Q: A tryptophan sits in a loop at the site on this thioesterase from Alphaproteobacteria, alongside strands and helices. How do mutations in a 73-residue minibinder change its fit there?

The target: MGPREAYRYWTAIPTRFSDNDMLGHINNVVYFRFFETVVVQFLIEQASLNWQTDPIVPFAIDIRCRFCRPLAYPAAVDAGLVIGTLGTSSVRYDIALHAAGDQAAAAVGHFVHVYVDRQTERPVPIPAPIRAVYERFLAP

The starting binder: MYFEAIISFRDDNDDDDDDDDAFRRALITYRRNPDDGEQELRIRFLGPFPFAFSLFELLDRLQEEIQAFAAAN

In silico complex, binder last:
């Protein structure tokens, strides 16, 4: 995973000067914010998820990032995702980060959500409309 | 493995939860492959109800823990 062709949803995320550490590179922890950004933006745009009012919401349970190349302000980050695993209550997004214009990935990893009832916080099946969205973005 | 820590944090959405069961926990691991220098950072939530509504606050806390570890070593 990593090449742009492996991913089915893309967004550009601007970087901020404050994301750079004293060595001029984006701090490793900030990469996780990029992962969350592309996942949340995907859900809002493609699945119409409303975090404030929906009775069934996704909780993050596992986030993993492998660092290949440094990222740095002021280049924007192209964040791509694809659905790698789709379970009954869970979904794994496979994610790549590229500096804008760069064909080689700066980072690759995954982000895992489990859907829960907002009130009980117990796992429940992914709502059918959201599952249908995930199925359109599955990896081959 | 190069670094491992458990972070505990309160749910800001709840009543006062002085009970241990009210705290949420995450296991953070950092690895650096000595052969090629490849680095990996992972967060695994250690409870049945992952902390979704304050992930940005968790990420800020995670930065603090990583920086503290680097300063100590």
């Amino acid at each position: 995973m990593g090449p742009r062709e492996a991913y089915r949803y893309w967004t550009a995320i601007p970087t901020r000067f404050s994301d750079n550490d004293m060595l001029g590179h984006i701090n490793n922890v900030v990469y996780f914010r990029f992962f969350e950004t592309v996942v949340v933006q995907f859900l809002i745009e493609q699945a119409s998820l409303n975090w404030q009012t929906d009775p069934i919401v996704p909780f993050a349970i596992d986030i993993r990032c492998r660092f290949c190349r440094p990222l740095a302000y002021p280049a924007a980050v192209d964040a791509g995702l694809v659905i790698g695993t789709l379970g009954t209550s869970s979904v794994r997004y496979d994610i790549a980060l590229h500096a804008a214009g760069d064909q080689a990935a700066a980072a690759v990893g995954h982000f895992v959500h489990v859907y829960v009832d907002r009130q009980t916080e117990r796992p429940v099946p992914i709502p059918a409309p959201i599952r249908a969205v995930y199925e359109r973005f599955l990896a081959p | 493995m190069y670094f491992e820590a458990i972070i505990s944090f309160r749910d800001d959405n709840d009543d006062d939860d002085d009970d241990d069961d009210a705290f949420r926990r995450a296991l953070i691991t950092y690895r650096r492959n000595p052969d090629d220098g490849e680095q990996e950072l992972r967060i695994r939530f250690l409870g049945p109800f992952p902390f979704a509504f304050s992930l940005f606050e968790l990420l800020d806390r995670l930065q603090e823990e990583i920086q503290a570890f680097a300063a100590a070593n």

A: The binder begins with its third strand paired to a target strand, and a loop and helix touching the surface nearby. Every structure and outcome here is a model's prediction, plausible but untested by experiment.

Q: The first step is E40F with F49Y. Binder Glu40 forms a salt bridge with target Arg64, and binder Phe49 grazes target Phe59. What happens?

A: The prediction is about level, so neither is kept. Phe40 still rests against target Arg64, while Tyr49 has no steady contact. The salt bridge appears dispensable.

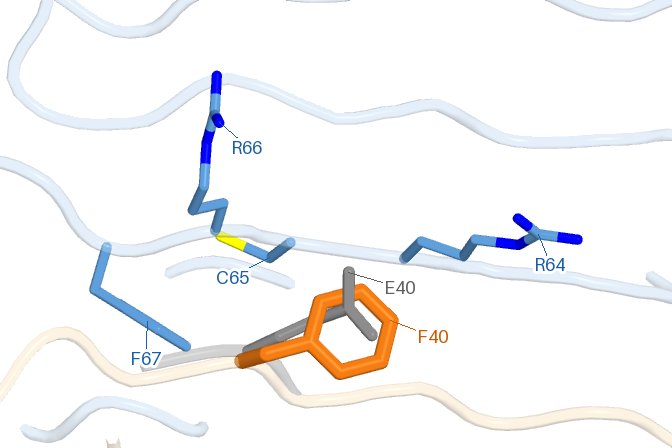
E40F near target Arg64 and Arg66, with the old side chain gray, the new one orange and target residues blue. Here and below, any dashes link polar atoms that lie close in one sampled model; the discussion ignores those that don't recur across predictions.

Q: What about R24A, in the binder's second strand, where Arg24 pairs with target Glu121?

A: It makes no real difference and is dropped. Ala24 has no stable hold on the target, suggesting that this charge pair contributes little.

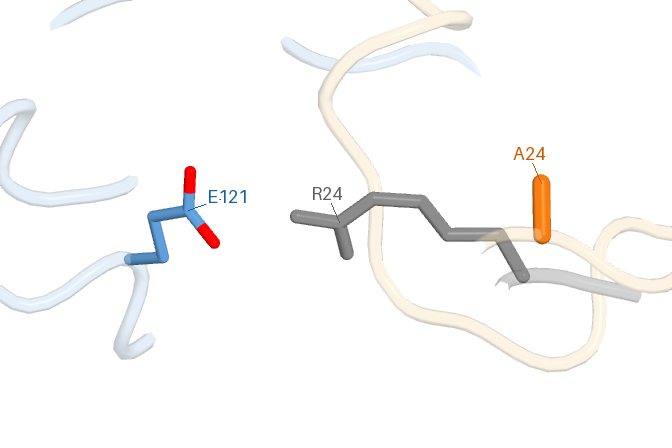
R24A with target Glu121.

Q: Next come F45E and D60F. Binder Phe45 lies against target Ala60 and Ile61, with a backbone hydrogen bond to the latter; the binder's helical Asp60 has no regular partner.

A: The pair comes out behind in the prediction, and the model cannot place the binder with confidence. A charge on that nonpolar patch is a plausible cause, though Phe60 could also be responsible.

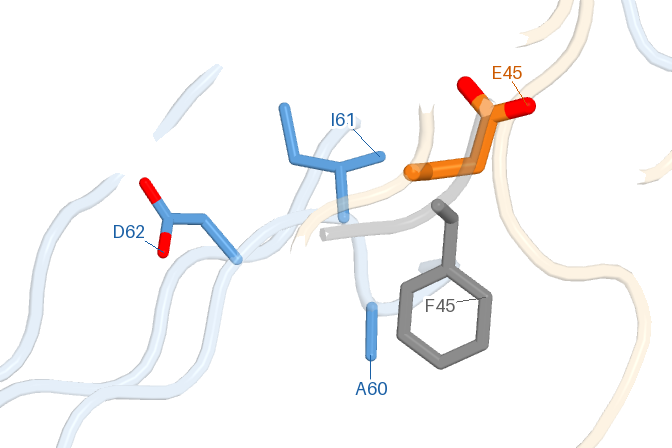
F45E beside target Ala60, Ile61 and Asp62.

Q: And Q39D? Binder Gln39 touches target Phe67 and hydrogen-bonds to its backbone.

A: The outlook hardly moves, so Gln39 stays. Aspartate loses the packing but keeps the backbone bond, which is probably what matters here.

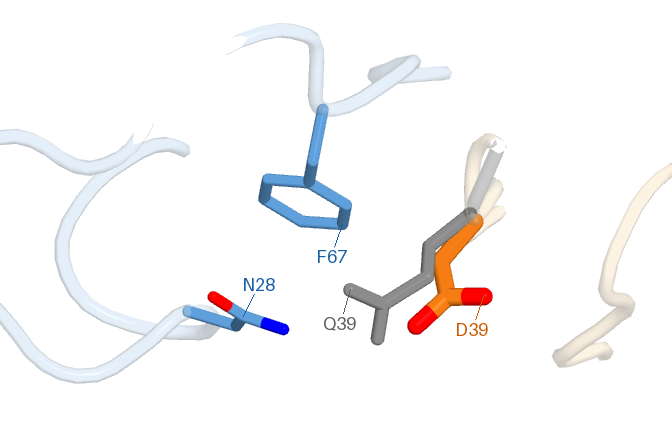
Q39D near target Asn28 and Phe67.

Q: Now E40T, F49I, L55I and F56D together. In the binder, Glu40 pairs with target Arg64, Phe49 skims target Phe59, Leu55 touches target Glu36 and Ile63, and Phe56 lies against that same glutamate.

A: This set comes out ahead in the prediction and becomes the best design so far. Thr40 rests on target Arg64, and Ile55 on target Glu36. Ile49 gains a backbone bond to target Ala60, and Asp56 a salt bridge to target Arg33. Binder Phe51 also gains a backbone bond to target Pro58 and packs against it and target Leu49. A better-seated loop and a complementary charge may both contribute, but no single mutation can be credited.

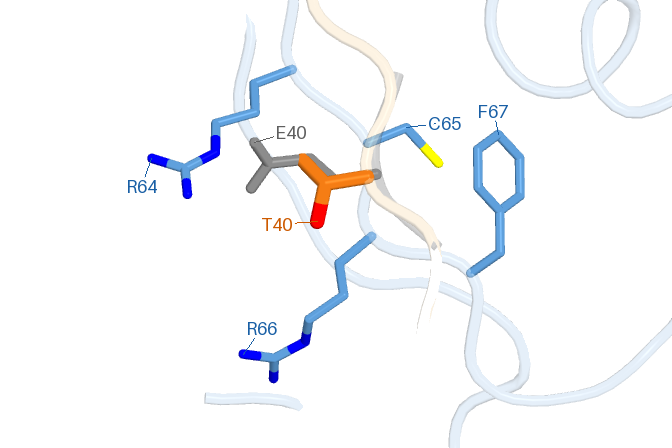
E40T beside target Arg64 and Arg66.

Q: From there, what of E38D, P48I, P50Q and D56Q? Binder Glu38 and Asp56 pair with target Arg66 and Arg33, respectively. Both prolines touch target Phe59, and Pro48 also reaches target Ile61 and Val114.

A: These are expected to hurt badly, and no reliable bound arrangement emerges. Losing two prolines may loosen the loop while the charge pairs are also disturbed, but the causes cannot be separated.

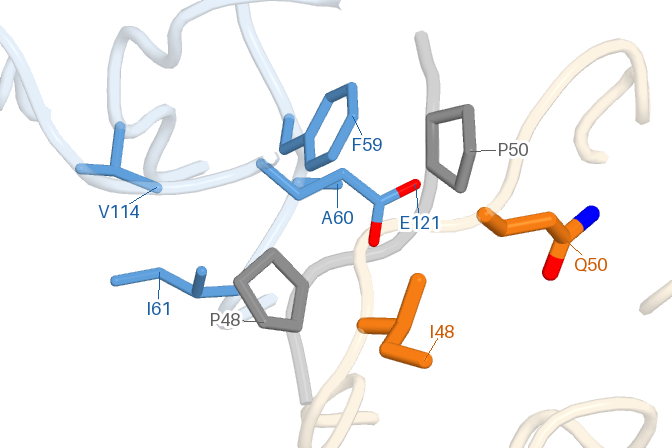
P48I and P50Q, overlaid on the earlier design's pose, near target Phe59, Ile61 and Val114.

Q: How about L41I with F51I? Binder Leu41 touches target Phe32 and Phe67 and bonds to the backbone of target Cys65. Binder Phe51 meets target Val40, Leu43, Leu49, Trp51, Pro58 and His113.

A: Together they are expected to help, and both are carried forward. Ile41 keeps the same partners. Ile51 retains only target Val40, Trp51 and Pro58, including the backbone bond to the proline. Isoleucine's preference for strands, or an easier fit in the loop, might outweigh the lost contacts.

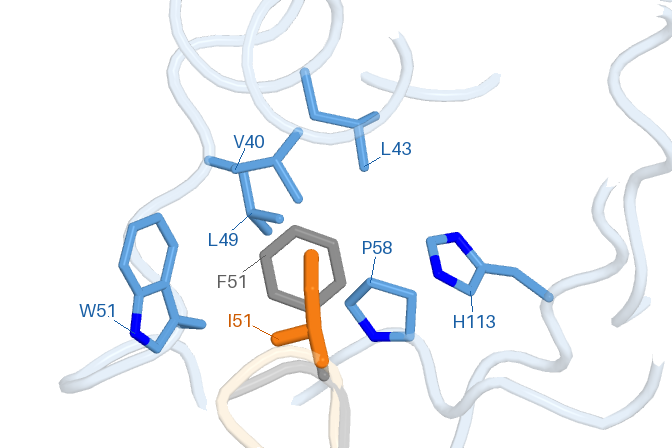
F51I among target Val40, Leu43, Leu49, Trp51, Pro58 and His113.

Q: In the binder's helix, Leu59 sits against target Val29, Phe32 and Arg33. What does L59Y do?

A: It ties with the best design so far, and leucine remains. Tyrosine meets the same residues, though binder Ile55 loses touch with target Phe32. There seems to be room for a ring but no reward.

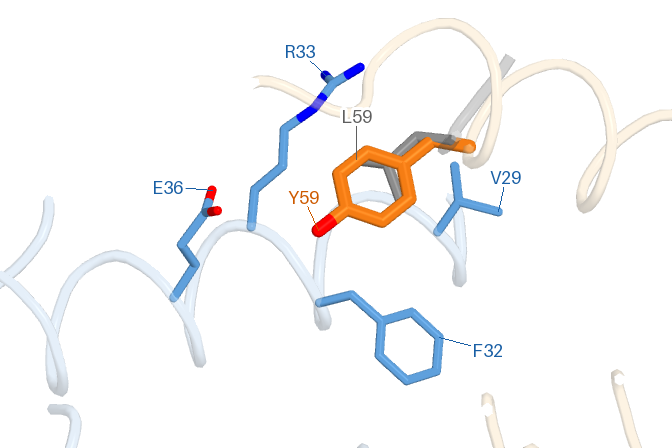
L59Y with target Val29, Phe32, Arg33 and Glu36.

Q: And T40M, where binder Thr40 leans on target Arg64?

A: No appreciable change is predicted, so it is set aside. Methionine leans on the same arginine, which apparently accepts varied neighbours.

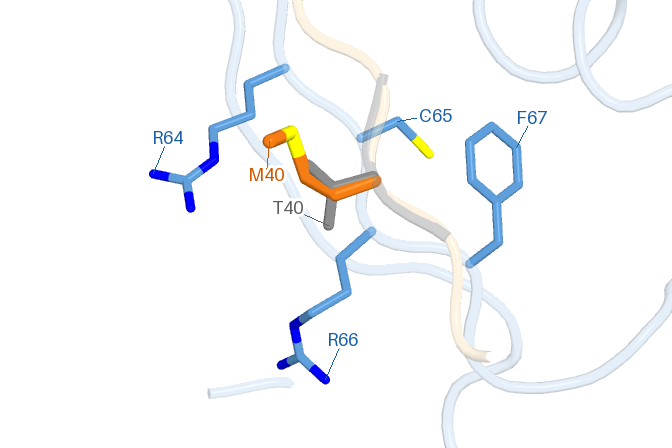
T40M beside target Arg64 and Arg66.

Q: Binder Arg42 makes a salt bridge with target Asp62 and touches target Arg64. How does R42T fare?

A: It draws level and is not adopted. Threonine keeps only the contact with target Arg64, so this bridge also looks optional.

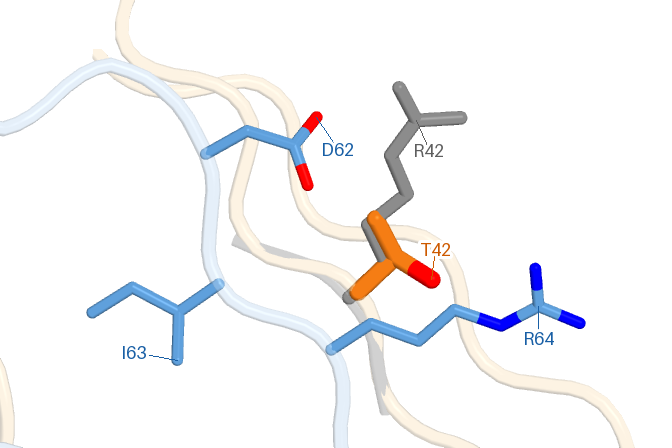
R42T with target Asp62, Ile63 and Arg64.

Q: What about I49P? Binder Ile49 has a backbone bond to target Ala60.

A: The result is much the same, and Ile49 stays. Proline, which has no backbone NH, loses the bond and settles against target Phe59. Neighbouring loop contacts shift too, and the gains and losses may cancel.

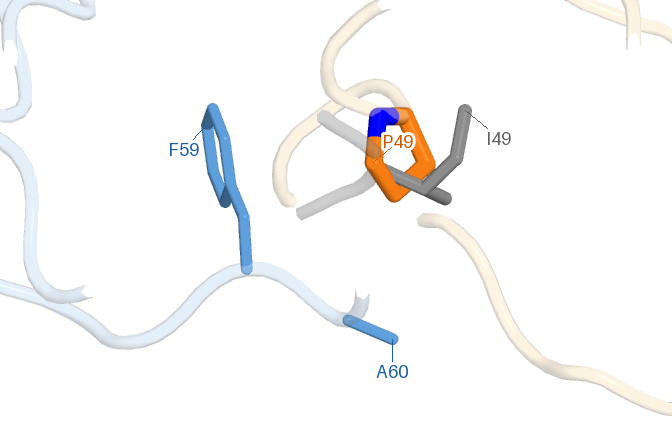
I49P near target Phe59 and Ala60.

Q: Then A70L, at a binder helix position with no lasting target contact?

A: The prediction puts it ahead, making it the best design so far. Leu70 has no steady contact either, and binder Gln63 loses a hydrogen bond to target Asn27. The contacts do not explain the gain; an effect within the binder's own fold is possible.

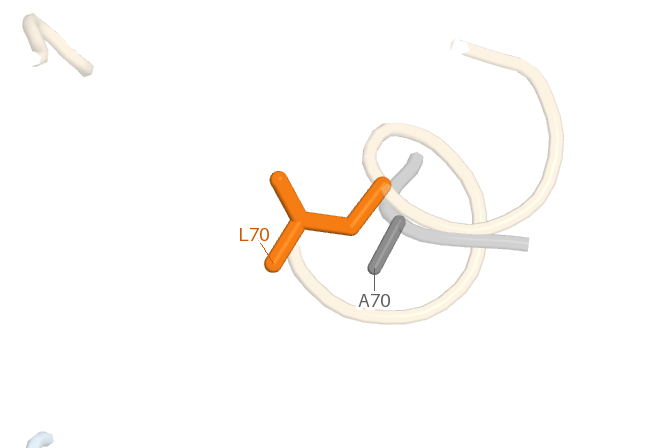
A70L, with no target residue close enough to draw.

Q: And A52G? Ala52, in the binder's loop, only brushes target Trp51.

A: This is expected to help, and it is kept. Glycine still just brushes the tryptophan, while binder Pro48, Ile51 and Ile55 lose contact with target Val114, Val40 and Glu36, respectively. Glycine may allow a more comfortable turn, but the contacts offer no explanation.

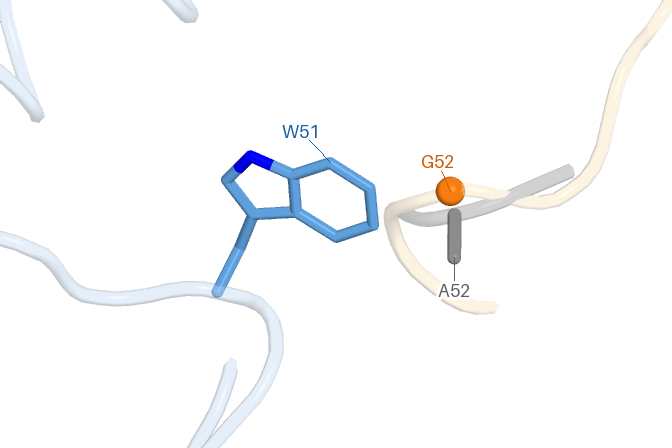
A52G beside target Trp51.

Q: R42T returns on this background, with binder Arg42 still meeting target Asp62 and Arg64. What is the result?

A: Again it is neutral, and arginine stays. Threonine gives up the salt bridge and keeps target Arg64, as before.

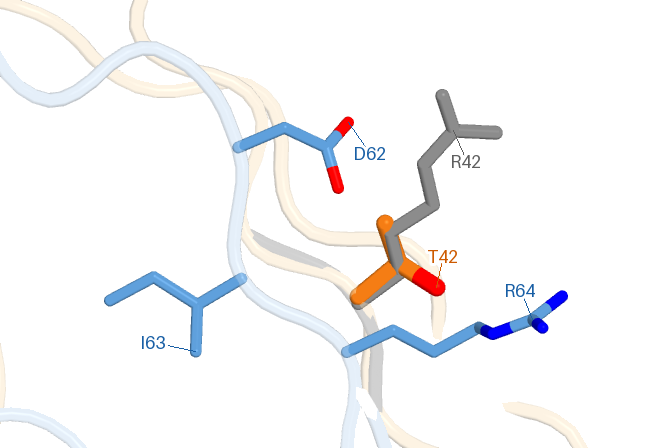
R42T near target Asp62 and Arg64.

Q: The next step combines E38F, R42W, P48E and L59F. Binder Glu38 and Arg42 pair with target Arg66 and Asp62, Pro48 touches target Phe59 and Ile61, and Leu59 covers target Val29, Phe32 and Arg33.

A: It falls far behind in the prediction. Yet binder Phe38 touches target Arg66 and Cys68, Trp42 hydrogen-bonds to target Asp62, and the new Phe59 keeps leucine's partners. Binder Glu48 lies against target Phe59, Ile61 and Val114. A charge in that greasy spot may be costly, as may the lost bridge to target Arg66.

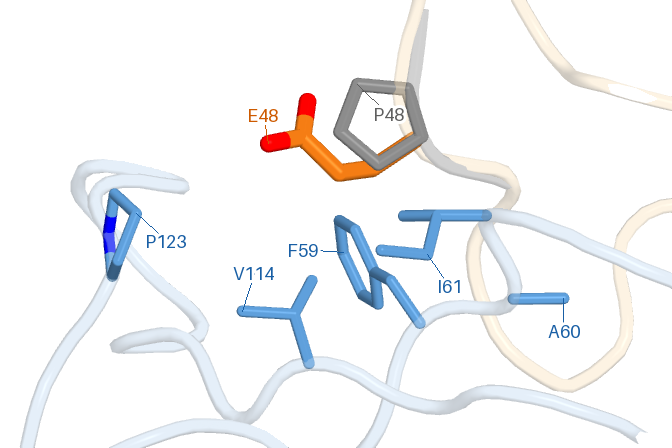
P48E among target Phe59, Ile61, Val114 and Pro123.

Q: What of Q39I, P48F, D56A and Q63E? Binder Gln39 bonds to target Phe67, Pro48 rests on target Phe59 and Ile61, Asp56 pairs with target Arg33, and Gln63 touches target Asn27 and Val29.

A: The model expects these to hurt a great deal. Ile39 keeps the backbone bond and Glu63 hydrogen-bonds to target Asn27, but Phe48 and Ala56 have no steady contacts. Those two losses are likely suspects, though neither is isolated.

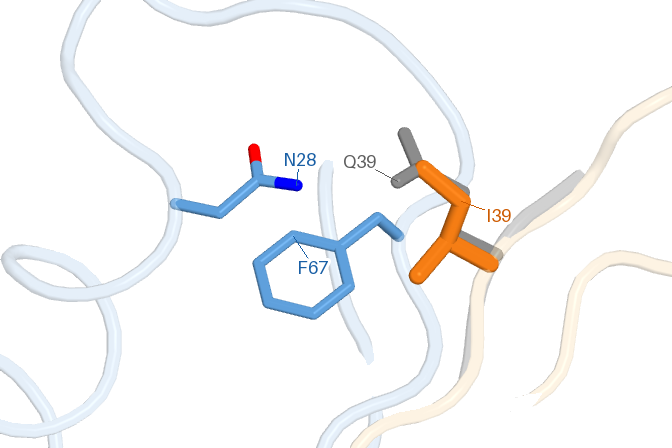
Q39I near target Asn28 and Phe67.

Q: And Q39Y with R42E? Binder Gln39 holds the backbone of target Phe67, while Arg42 bridges to target Asp62.

A: They leave the prediction about even and are not kept. Tyr39 retains the backbone bond, packs against target Phe67 and hydrogen-bonds to target Asn28. Glu42 brings a like charge close to target Asp62. Either both positions are tolerant or the effects offset each other.

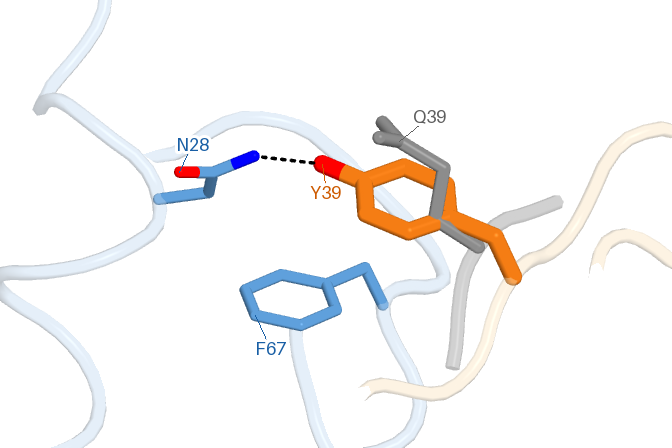
Q39Y with target Asn28 and Phe67.

Q: What does P50L do alone? Binder Pro50 sits against target Phe59.

A: It comes out far behind in the prediction. Leucine scarcely reaches that ring, and binder Pro48 and Ile51 lose target Ile61 and Trp51, respectively. Proline probably shapes the loop for its neighbours, which a merely hydrophobic replacement cannot do.

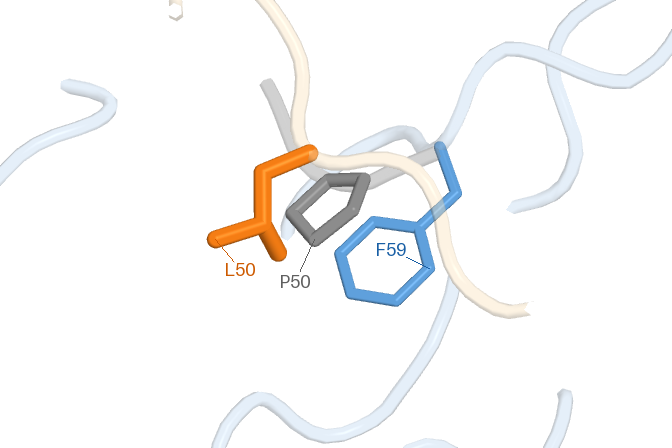
P50L beside target Phe59.

Q: Consider I43T, P50D, G52L and L59A. Binder Ile43 touches target Phe32 and bonds to the backbone of target Ile63. Pro50 meets target Phe59, Gly52 grazes target Trp51, and Leu59 covers target Val29, Phe32 and Arg33.

A: The combination is expected to hurt severely. Thr43 keeps only its backbone bond, Asp50 hardly reaches target Phe59, Leu52 has no steady contact, and Ala59 retains just target Val29. Losing the proline might suffice, and thinner cover over target Phe32 may add to the damage.

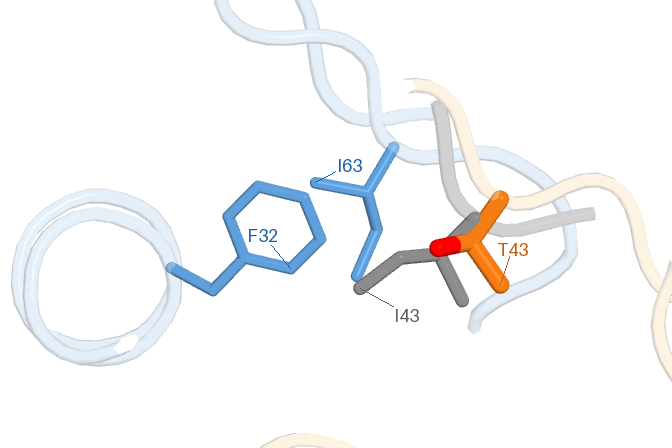
I43T near target Phe32 and Ile63.

Q: Which design is best overall?

A: The one carrying E40T, L41I, F49I, F51I, A52G, L55I, F56D and A70L. It comes out far ahead of the start, with a confidently predicted interface.

Its sequence: MYFEAIISFRDDNDDDDDDDDAFRRALITYRRNPDDGEQTIRIRFLGPIPIGFSIDELLDRLQEEIQAFLAAN

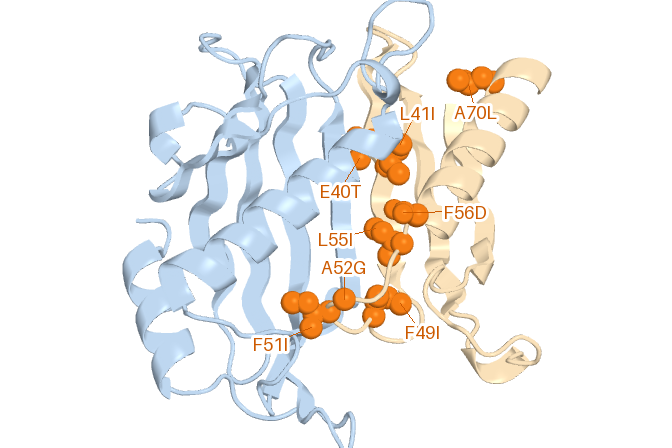
The final complex, with the target pale blue, the binder pale orange and side chains changed from the start as orange spheres.

Q: So what does this target want from a binder?

A: The predictions favor a strand whose positions 39, 41, 43 and 45 make backbone bonds to target Phe67, Cys65, Ile63 and Ile61. Hydrophobic side chains suit binder positions 41, 43 and 59 around target Phe32, and 45 beside target Ile61. Binder positions 39, 40 and 42 tolerate variety.

In the binder's loop, they favor Pro50 against target Phe59, isoleucine at 51 beside target Trp51 and Pro58, and glycine at 52. Pro48, Glu38 facing target Arg66, and Asp56 facing target Arg33 look worth keeping, although the evidence comes only from combined mutations. Leucine at binder position 70 is favored despite lying off the interface.

The predictions argue most directly against replacing binder Pro50, and more tentatively against putting charges on the nonpolar patch around target Ile61 or shrinking the side chains over target Phe32.